Interviewer: The target is bacterial peptide deformylase: MPVAELMRLGIVRTIVRWGAPILHNRAVSVTDFGPELQQLLADMFASNAAAHGAGLAAQQVGVDLAVFVYDCPDENWTRRTGVICNPRITLPEGSDRRLVTWDEGCLSLPGANIELARPDTATCTGQDQYGEPITITAGGVLGRCLQHETDHINGMVFGDRLPARRRKELQRAADRSAHQYPDDWPVSQIR

The starting minibinder is: MTEEEFEKKKEEFYKKYPKYKEAFRQLAQGRIKELIKLLKEGSEEEKEEAEELLEYMLEALMRKF

Co-folded model of the target and the binder:
Amino acid sequence: MPVAELMRLGIVRTIVRWGAPILHNRAVSVTDFGPELQQLLADMFASNAAAHGAGLAAQQVGVDLAVFVYDCPDENWTRRTGVICNPRITLPEGSDRRLVTWDEGCLSLPGANIELARPDTATCTGQDQYGEPITITAGGVLGRCLQHETDHINGMVFGDRLPARRRKELQRAADRSAHQYPDDWPVSQIR
Amino acid sequence: MTEEEFEKKKEEFYKKYPKYKEAFRQLAQGRIKELIKLLKEGSEEEKEEAEELLEYMLEALMRKF
């Protein structure tokens, strides 16, 4: 199913919150690219849009599959939208390594963000929604998205990249905003 | 969106989120200049497309993962 159709056909799902075990396990590889995957992808696009997200992993909607969607600009401010199944990420090394510090947030910890340094670019390989091989190299919001979403696939949240003091600061910010986010957000809107 | 409206939204964004000012400057300088030029000098179609892209860029800076 083309991405444009996936983006129109989904149902918004509840986004799973930090603390749920599914966010801490390596996701199961995608091997079936049939109608069930297409419906999941459509719902992930709908859920990401409802949450105003740059990307979303299947684990964040309660499905233990190695797949994420993205909808965000690259380093040239070109809108990029798509699917990566079974992602593997490669980051710049040595003299090519450049870090950008950005206020990063996660849809599974809504209302909170904190600065995190990441490489400015990333290369991600995997398969599209048809199971065809893809390679994406990008910077900007997309470059960070590829890294953030691949972390989810590997059972990590970005808090795992923070020192303990900063993780506690982040959680306190989330606690202060928690009353705004219904348990089934983004199915129900922010209050 | 007029150029003045964009500049106002950009300044309001920086007041609310001052830490994004440097990141926005690094990521957007050349592309924003191109879009502002299209808003002033482009065809009606080019102006409309530039306005839509500028609105997208502002919203996209707020997106989380």
């Amino acid at each position: 199913m083309p991405v444009a159709e996936l983006m129109r056909l989904g149902i918004v799902r509840t986004i799973v919150r930090w603390g749920a075990p599914i966010l801490h396990n390596r996701a199961v590889s995608v091997t079936d690219f049939g109608p069930e995957l297409q419906q999941l992808l459509a719902d992930m696009f709908a859920s990401n849009a409802a949450a105003h997200g740059a990307g979303l992993a299947a684990q964040q909607v309660g499905v233990d599959l190695a797949v994420f969607v993205y909808d965000c600009p690259d380093e040239n401010w070109t809108r990029r939208t798509g699917v990566i199944c079974n992602p593997r990420i490669t980051l710049p090394e040595g003299s090519d390594r450049r870090l950008v510090t950005w206020d990063e947030g996660c849809l599974s910890l809504p209302g909170a963000n904190i600065e995190l340094a990441r490489p400015d670019t990333a290369t991600c390989t995997g398969q599209d929604q048809y199971g065809e091989p893809i390679t994406i190299t990008a910077g900007g919001v997309l470059g960070r998205c590829l890294q953030h979403e691949t972390d989810h696939i590997n059972g990590m949240v970005f808090g795992d990249r923070l020192p303990a003091r900063r993780r506690k600061e982040l959680q306190r910010a989330a606690d202060r905003s928690a009353h705004q986010y219904p348990d089934d957000w983004p199915v129900s809107q922010i209050r | 969106m007029t150029e003045e409206e964009f500049e106002k939204k950009k300044e309001e964004f920086y007041k609310k989120y001052p830490k994004y000012k440097e990141a926005f400057r690094q990521l957007a300088q050349g592309r924003i200049k191109e879009l502002i030029k299209l808003l002033k000098e482009g065809s009606e179609e080019e102006k409309e497309e530039a306005e839509e892209l500028l609105e997208y860029m502002l919203e996209a800076l707020m997106r989380k993962f």

Designer: All structures and binding effects here are computed, not measured.

Interviewer: Does swapping in p.Tyr56Val and p.Lys64Glu on the binder weaken the interaction?

Designer: Yes, the predicted interaction weakens. Binder Tyr56 normally rests on target Pro73 and Arg79, while Lys64 hydrogen-bonds to the backbone of target Asp103. Valine offers less surface, and glutamate may repel Asp103, but the variant has no reliable placement to confirm either idea.

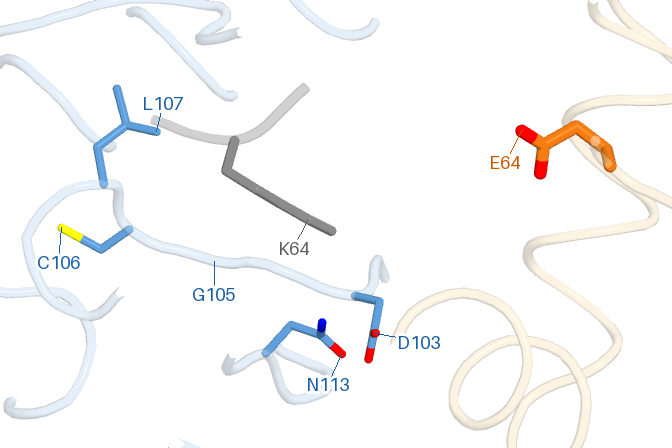
The p.Lys64Glu variant is overlaid on the earlier pose near target Asp103 and Gly105, with the old side chain gray, the new orange and target residues blue. Only one of the repeated predictions is pictured each time, with dashes for its possible hydrogen bonds; the text counts only contacts that most of the models share.

Interviewer: Tell me if p.Leu27Ile, p.Ala28Met, p.Arg63Thr and p.Phe65Leu compromise binding.

Designer: Yes, predicted binding is compromised. Originally, binder Leu27 and Ala28 meet target Trp77, Arg63 pairs with target Asp71, and Phe65 nestles against target Val141, Cys145 and His148. The new contacts are uncertain, and no single swap can be blamed.

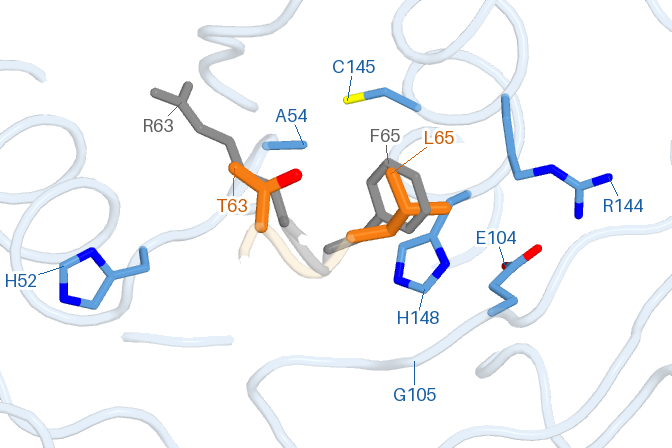
The swaps p.Phe65Leu and p.Arg63Thr appear with target Ala54, Cys145 and His148.

Interviewer: Could p.Arg63Glu alone give a tighter hold?

Designer: No, the modelled hold is looser. Arg63, in the binder's tail, forms a salt bridge with target Asp71. Glutamate probably turns that attraction into repulsion, though its position is unresolved.

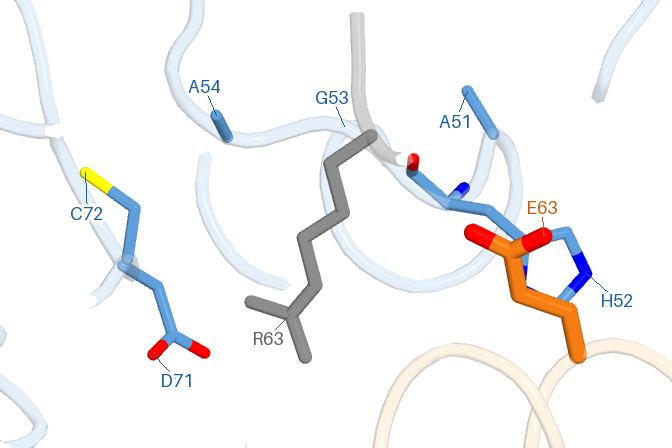
The p.Arg63Glu variant is overlaid on the earlier pose near target Ala54 and Asp71.

Interviewer: Evaluate the effect of p.Glu34Ser and p.Tyr56Ile on affinity.

Designer: Predicted affinity decreases. Binder Glu34 has no lasting target contact, so I suspect the loss of Tyr56's ring against target Pro73 and Arg79. The swaps aren't separated, however, and no dependable pose emerges.

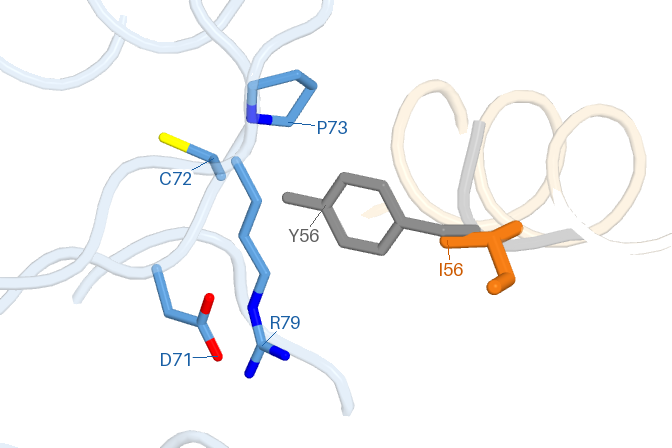
The swap p.Tyr56Ile appears with target Pro73 and Arg79.

Interviewer: So if I introduce p.Tyr20Phe, p.Leu27Glu, p.Tyr56Val and p.Lys64Tyr, does binding go down?

Designer: Yes, it is predicted to drop, so we keep the starting design. Binder Tyr20 and Leu27 both lean on target Trp102, where a charged glutamate may fit poorly. With several swaps and an uncertain pose, that is only a guess.

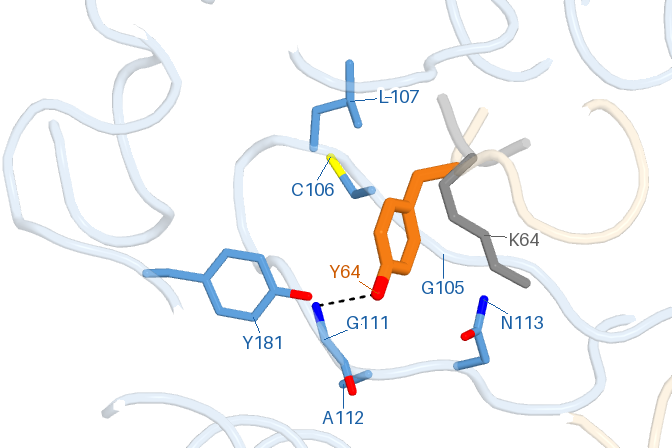
The swap p.Lys64Tyr appears with target Gly105, Leu107 and Asn113.

Interviewer: Does p.Met62Gln weaken the interaction?

Designer: No, the computed interaction tightens, making this the best design so far. Neither residue at this spot in the binder's fourth helix steadily touches the target. Binder Tyr20 also leaves target Trp102, and Lys64 loses its bond to target Asp103, so contacts don't explain the gain.

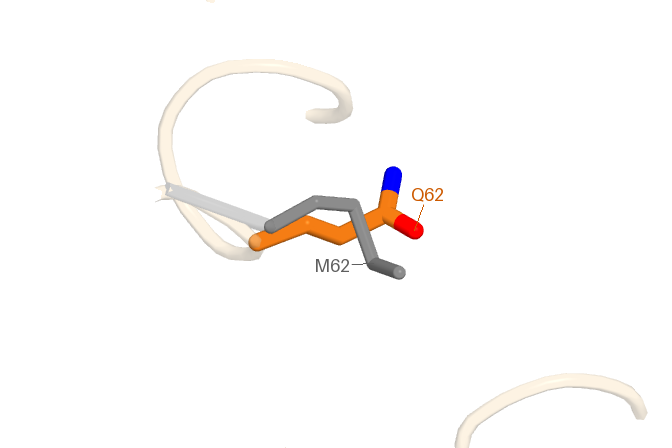
The swap p.Met62Gln appears with no target residue close enough to draw.

Interviewer: Tell me if adding p.Phe13Leu and p.Lys64Pro compromises binding.

Designer: It doesn't; predicted binding strengthens, and both carry forward. Binder Pro64 keeps the backbone bond to target Ala54 and trades a hydrogen bond with target Asn113 for packing against Cys106 and Leu107, although binder Phe65 loses its bond to target Gln60. Proline's rigid ring may steady the tail, but Leu13, without lasting target contact, could contribute indirectly.

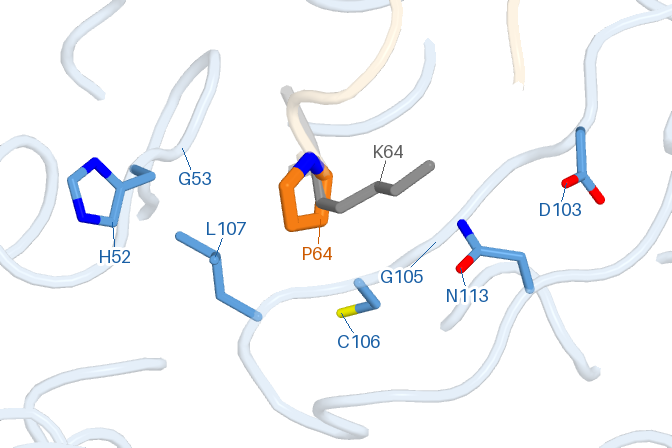
The swap p.Lys64Pro appears with target Gly105, Cys106 and Leu107.

Interviewer: Could p.Arg31Pro and p.Phe65Ile tighten the hold?

Designer: No, a looser hold is predicted. Binder position 31 still touches target Trp77, but Ile65 keeps only target Arg144, Cys145 and His148, losing other packing and the backbone bonds to Gly105 and Leu107. Isoleucine probably underfills the pocket.

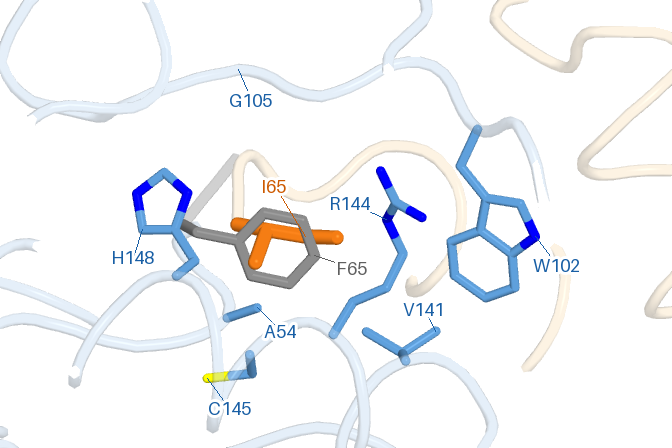
The swap p.Phe65Ile appears with target Arg144, Cys145 and His148.

Interviewer: Evaluate the effect of p.Tyr14Phe, p.Glu51Phe, p.Leu58Lys and p.Glu59Asp on affinity.

Designer: Predicted affinity increases greatly, giving a new best design so far. None of these positions steadily contacts the target, before or after, but the binder shifts. Its first helix now engages, with Glu3 on target Arg79, and Phe6 and Lys10 on target Trp77's side of the site, packing against that residue and bonding to its backbone, respectively. Some contacts go, including binder Tyr56 on target Pro73. This step doesn't isolate the responsible swap.

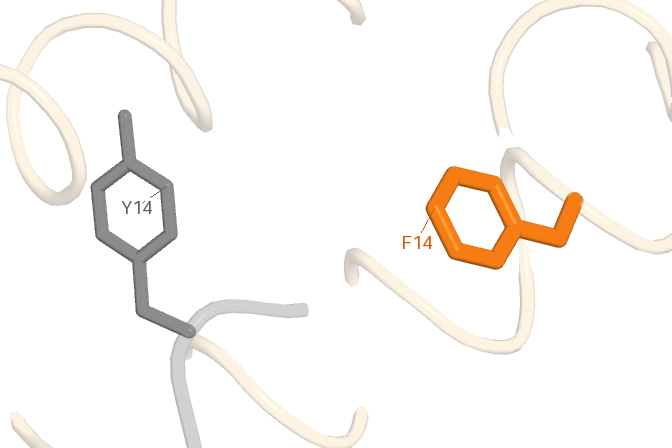
The swap p.Tyr14Phe appears with the old binder overlaid on the new pose and no target residue nearby.

Interviewer: So if I introduce p.Phe6Pro, p.Lys10Met, p.Ala28Thr and p.Gly30Arg, does binding go down?

Designer: Yes, predicted binding drops sharply. Binder Thr28 hydrogen-bonds to target Trp77, but positions 6 and 10 let go of it, Arg30 finds no steady partner, and the pose moves. Proline may disrupt the first helix, and methionine lacks lysine's hydrogen-bond donor.

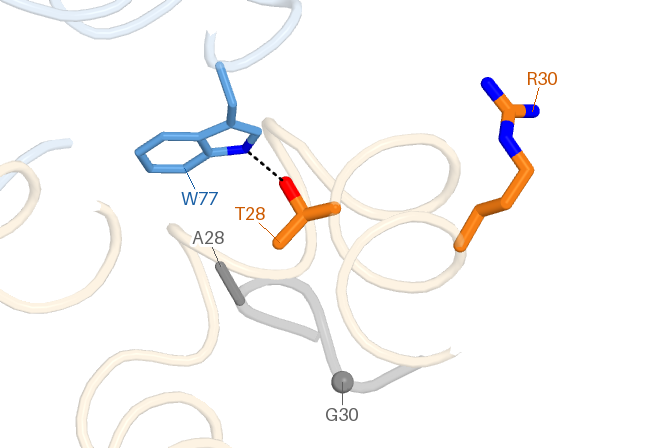
The swaps p.Ala28Thr and p.Gly30Arg appear with target Trp77, the old binder overlaid on the new pose.

Interviewer: Do p.Arg25Asn and p.Arg63Gln weaken the interaction?

Designer: Yes, the modelled interaction weakens greatly. Binder position 25 loses target Glu75 and Asn76, while position 63 moves from target Ala54 to Gly53. Hydrogen bonds to target Trp77 also disappear. Long, positive side chains may better suit this acidic region.

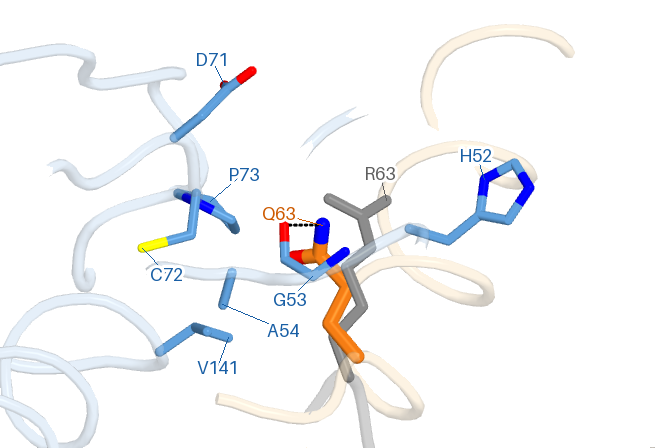
The swap p.Arg63Gln appears with target Gly53, Ala54 and Asp71.

Interviewer: Tell me if p.Ala28Ile compromises binding.

Designer: Yes, predicted binding is severely compromised. Ala28, in the binder's second helix, fits against target Glu75 and Trp77, whereas isoleucine only grazes Trp77. The binder shifts and loses first-helix contacts, suggesting there is little room for bulk.

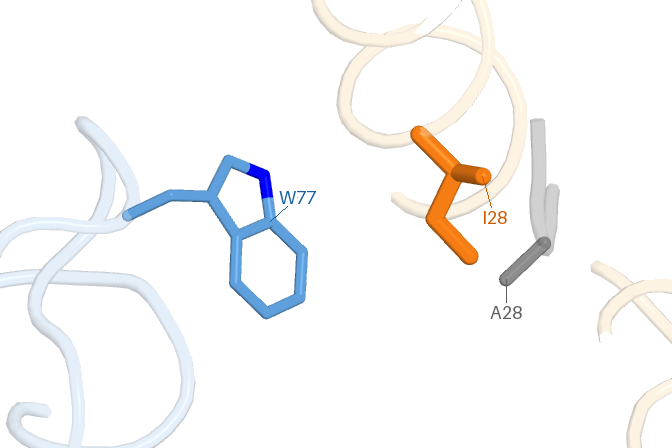
The swap p.Ala28Ile appears with target Trp77, the old binder overlaid on the new pose.

Interviewer: Could p.Glu3Asp, p.Ala28Ile, p.Gln29Asn and p.Met57Gln together tighten the hold?

Designer: No, the computed hold is far looser. Binder Asp3 gains a salt bridge to target Arg79 but sits near the like-charged Asp71. Binder Ile28 and Gln57 both touch target Trp77. The shorter Asn29 loses Gln29's hydrogen bonds to target Arg98 and Gly140, a plausible cost, though p.Ala28Ile is already damaging alone.

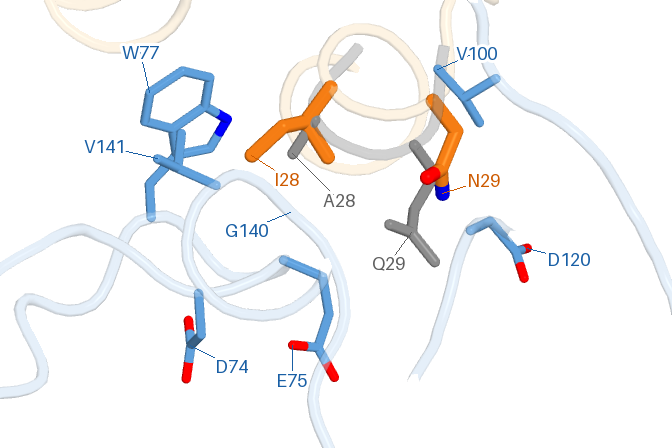
The swaps p.Ala28Ile and p.Gln29Asn appear with target Glu75, Trp77, Asp120 and Gly140.

Interviewer: Evaluate the effect of p.Gln29Asp on affinity.

Designer: Expected affinity decreases. Binder Gln29 lies against target Glu75 and Asp120, while aspartate makes no lasting contact and the pose shifts. It is probably too short, and repelled by those acids.

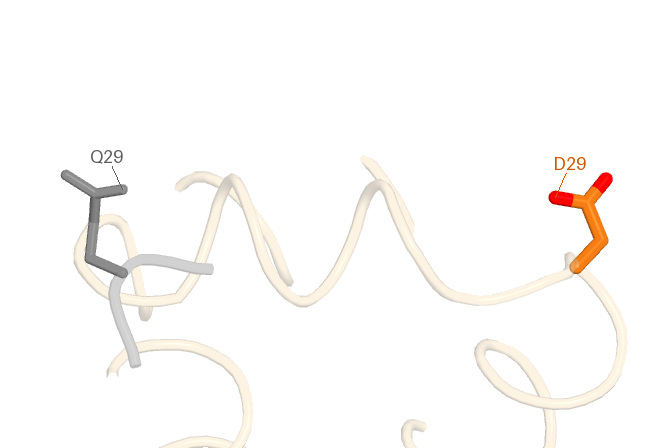
The swap p.Gln29Asp appears with the old binder overlaid on the new pose and no target residue nearby.

Interviewer: So if I introduce p.Arg25Leu and p.Phe65Trp, does binding go down?

Designer: Yes, predicted binding drops steeply. Leucine removes a positive charge beside target Glu75, and tryptophan may overfill the pocket at target Cys145 and His148. Without a trustworthy pose, both explanations are tentative.

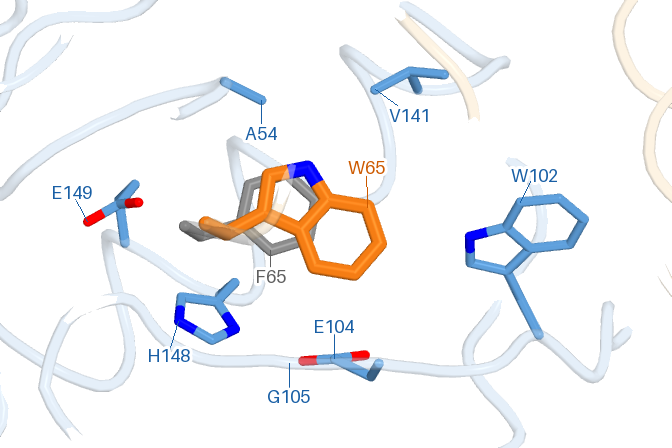
The swap p.Phe65Trp appears with target Glu104, Val141 and His148.

Interviewer: Do p.Met57Tyr, p.Leu61Met, p.Arg63His and p.Phe65Asn weaken the interaction?

Designer: Yes, the predicted interaction is much weaker. Binder Met57 and Leu61 normally cover target Trp77, and Arg63 touches target Ala54. Small, polar asparagine seems a poor substitute for the pocket-filling Phe65, but the new contacts can't be established.

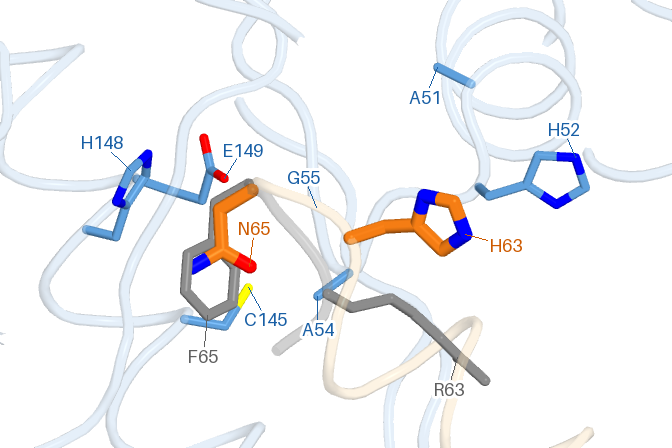
The swaps p.Phe65Asn and p.Arg63His appear with target Ala54, Cys145 and His148.

Interviewer: Tell me if p.Pro64Lys compromises binding.

Designer: Yes, modelled binding suffers greatly. Lysine keeps the backbone bond to target Ala54 but loses contact with Cys106, and binder Phe65 loses its backbone bond to target Leu107. This step isolates proline's value, supporting the idea that it shapes the tail.

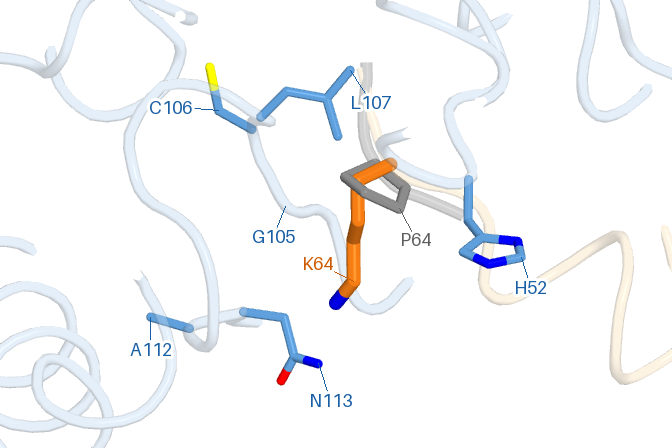
The swap p.Pro64Lys appears with target Gly105, Cys106 and Leu107.

Interviewer: Which design is best overall?

Designer: The one carrying p.Phe13Leu, p.Tyr14Phe, p.Glu51Phe, p.Leu58Lys, p.Glu59Asp, p.Met62Gln and p.Lys64Pro. It has a confidently modelled interface and is predicted to bind far better than the start: MTEEEFEKKKEELFKKYPKYKEAFRQLAQGRIKELIKLLKEGSEEEKEEAFELLEYMKDALQRPF

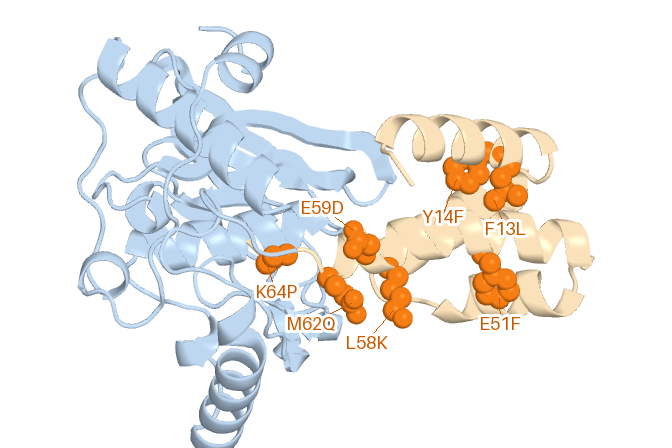
The final complex shows the target in pale blue, the binder in pale orange and the changed side chains as orange spheres.

Interviewer: What does this target want from a binder?

Designer: The predictions favor two anchors. One is the binder's tail, with arginine at 63, rigid proline at 64, and phenylalanine at 65 filling the pocket by target Val141, Cys145 and His148. The tail's backbone bonds to target Ala54, Gly105 and Leu107.

The other surrounds target Trp77 with the binder's nonpolar Phe6, Leu27, Met57 and Leu61, a small Ala28 and hydrogen-bonding Lys10. Beside target Glu75, the favored design has a long, positive Arg25 and a neutral, polar Gln29.

The predictions disfavor acids at binder positions 29 and 63, bulk at 28 and lysine at 64. Every replacement of Phe65 also fares worse, though always alongside other swaps. Positions outside the interface deserve attention too, since the largest predicted gain comes from swaps with no steady target contact.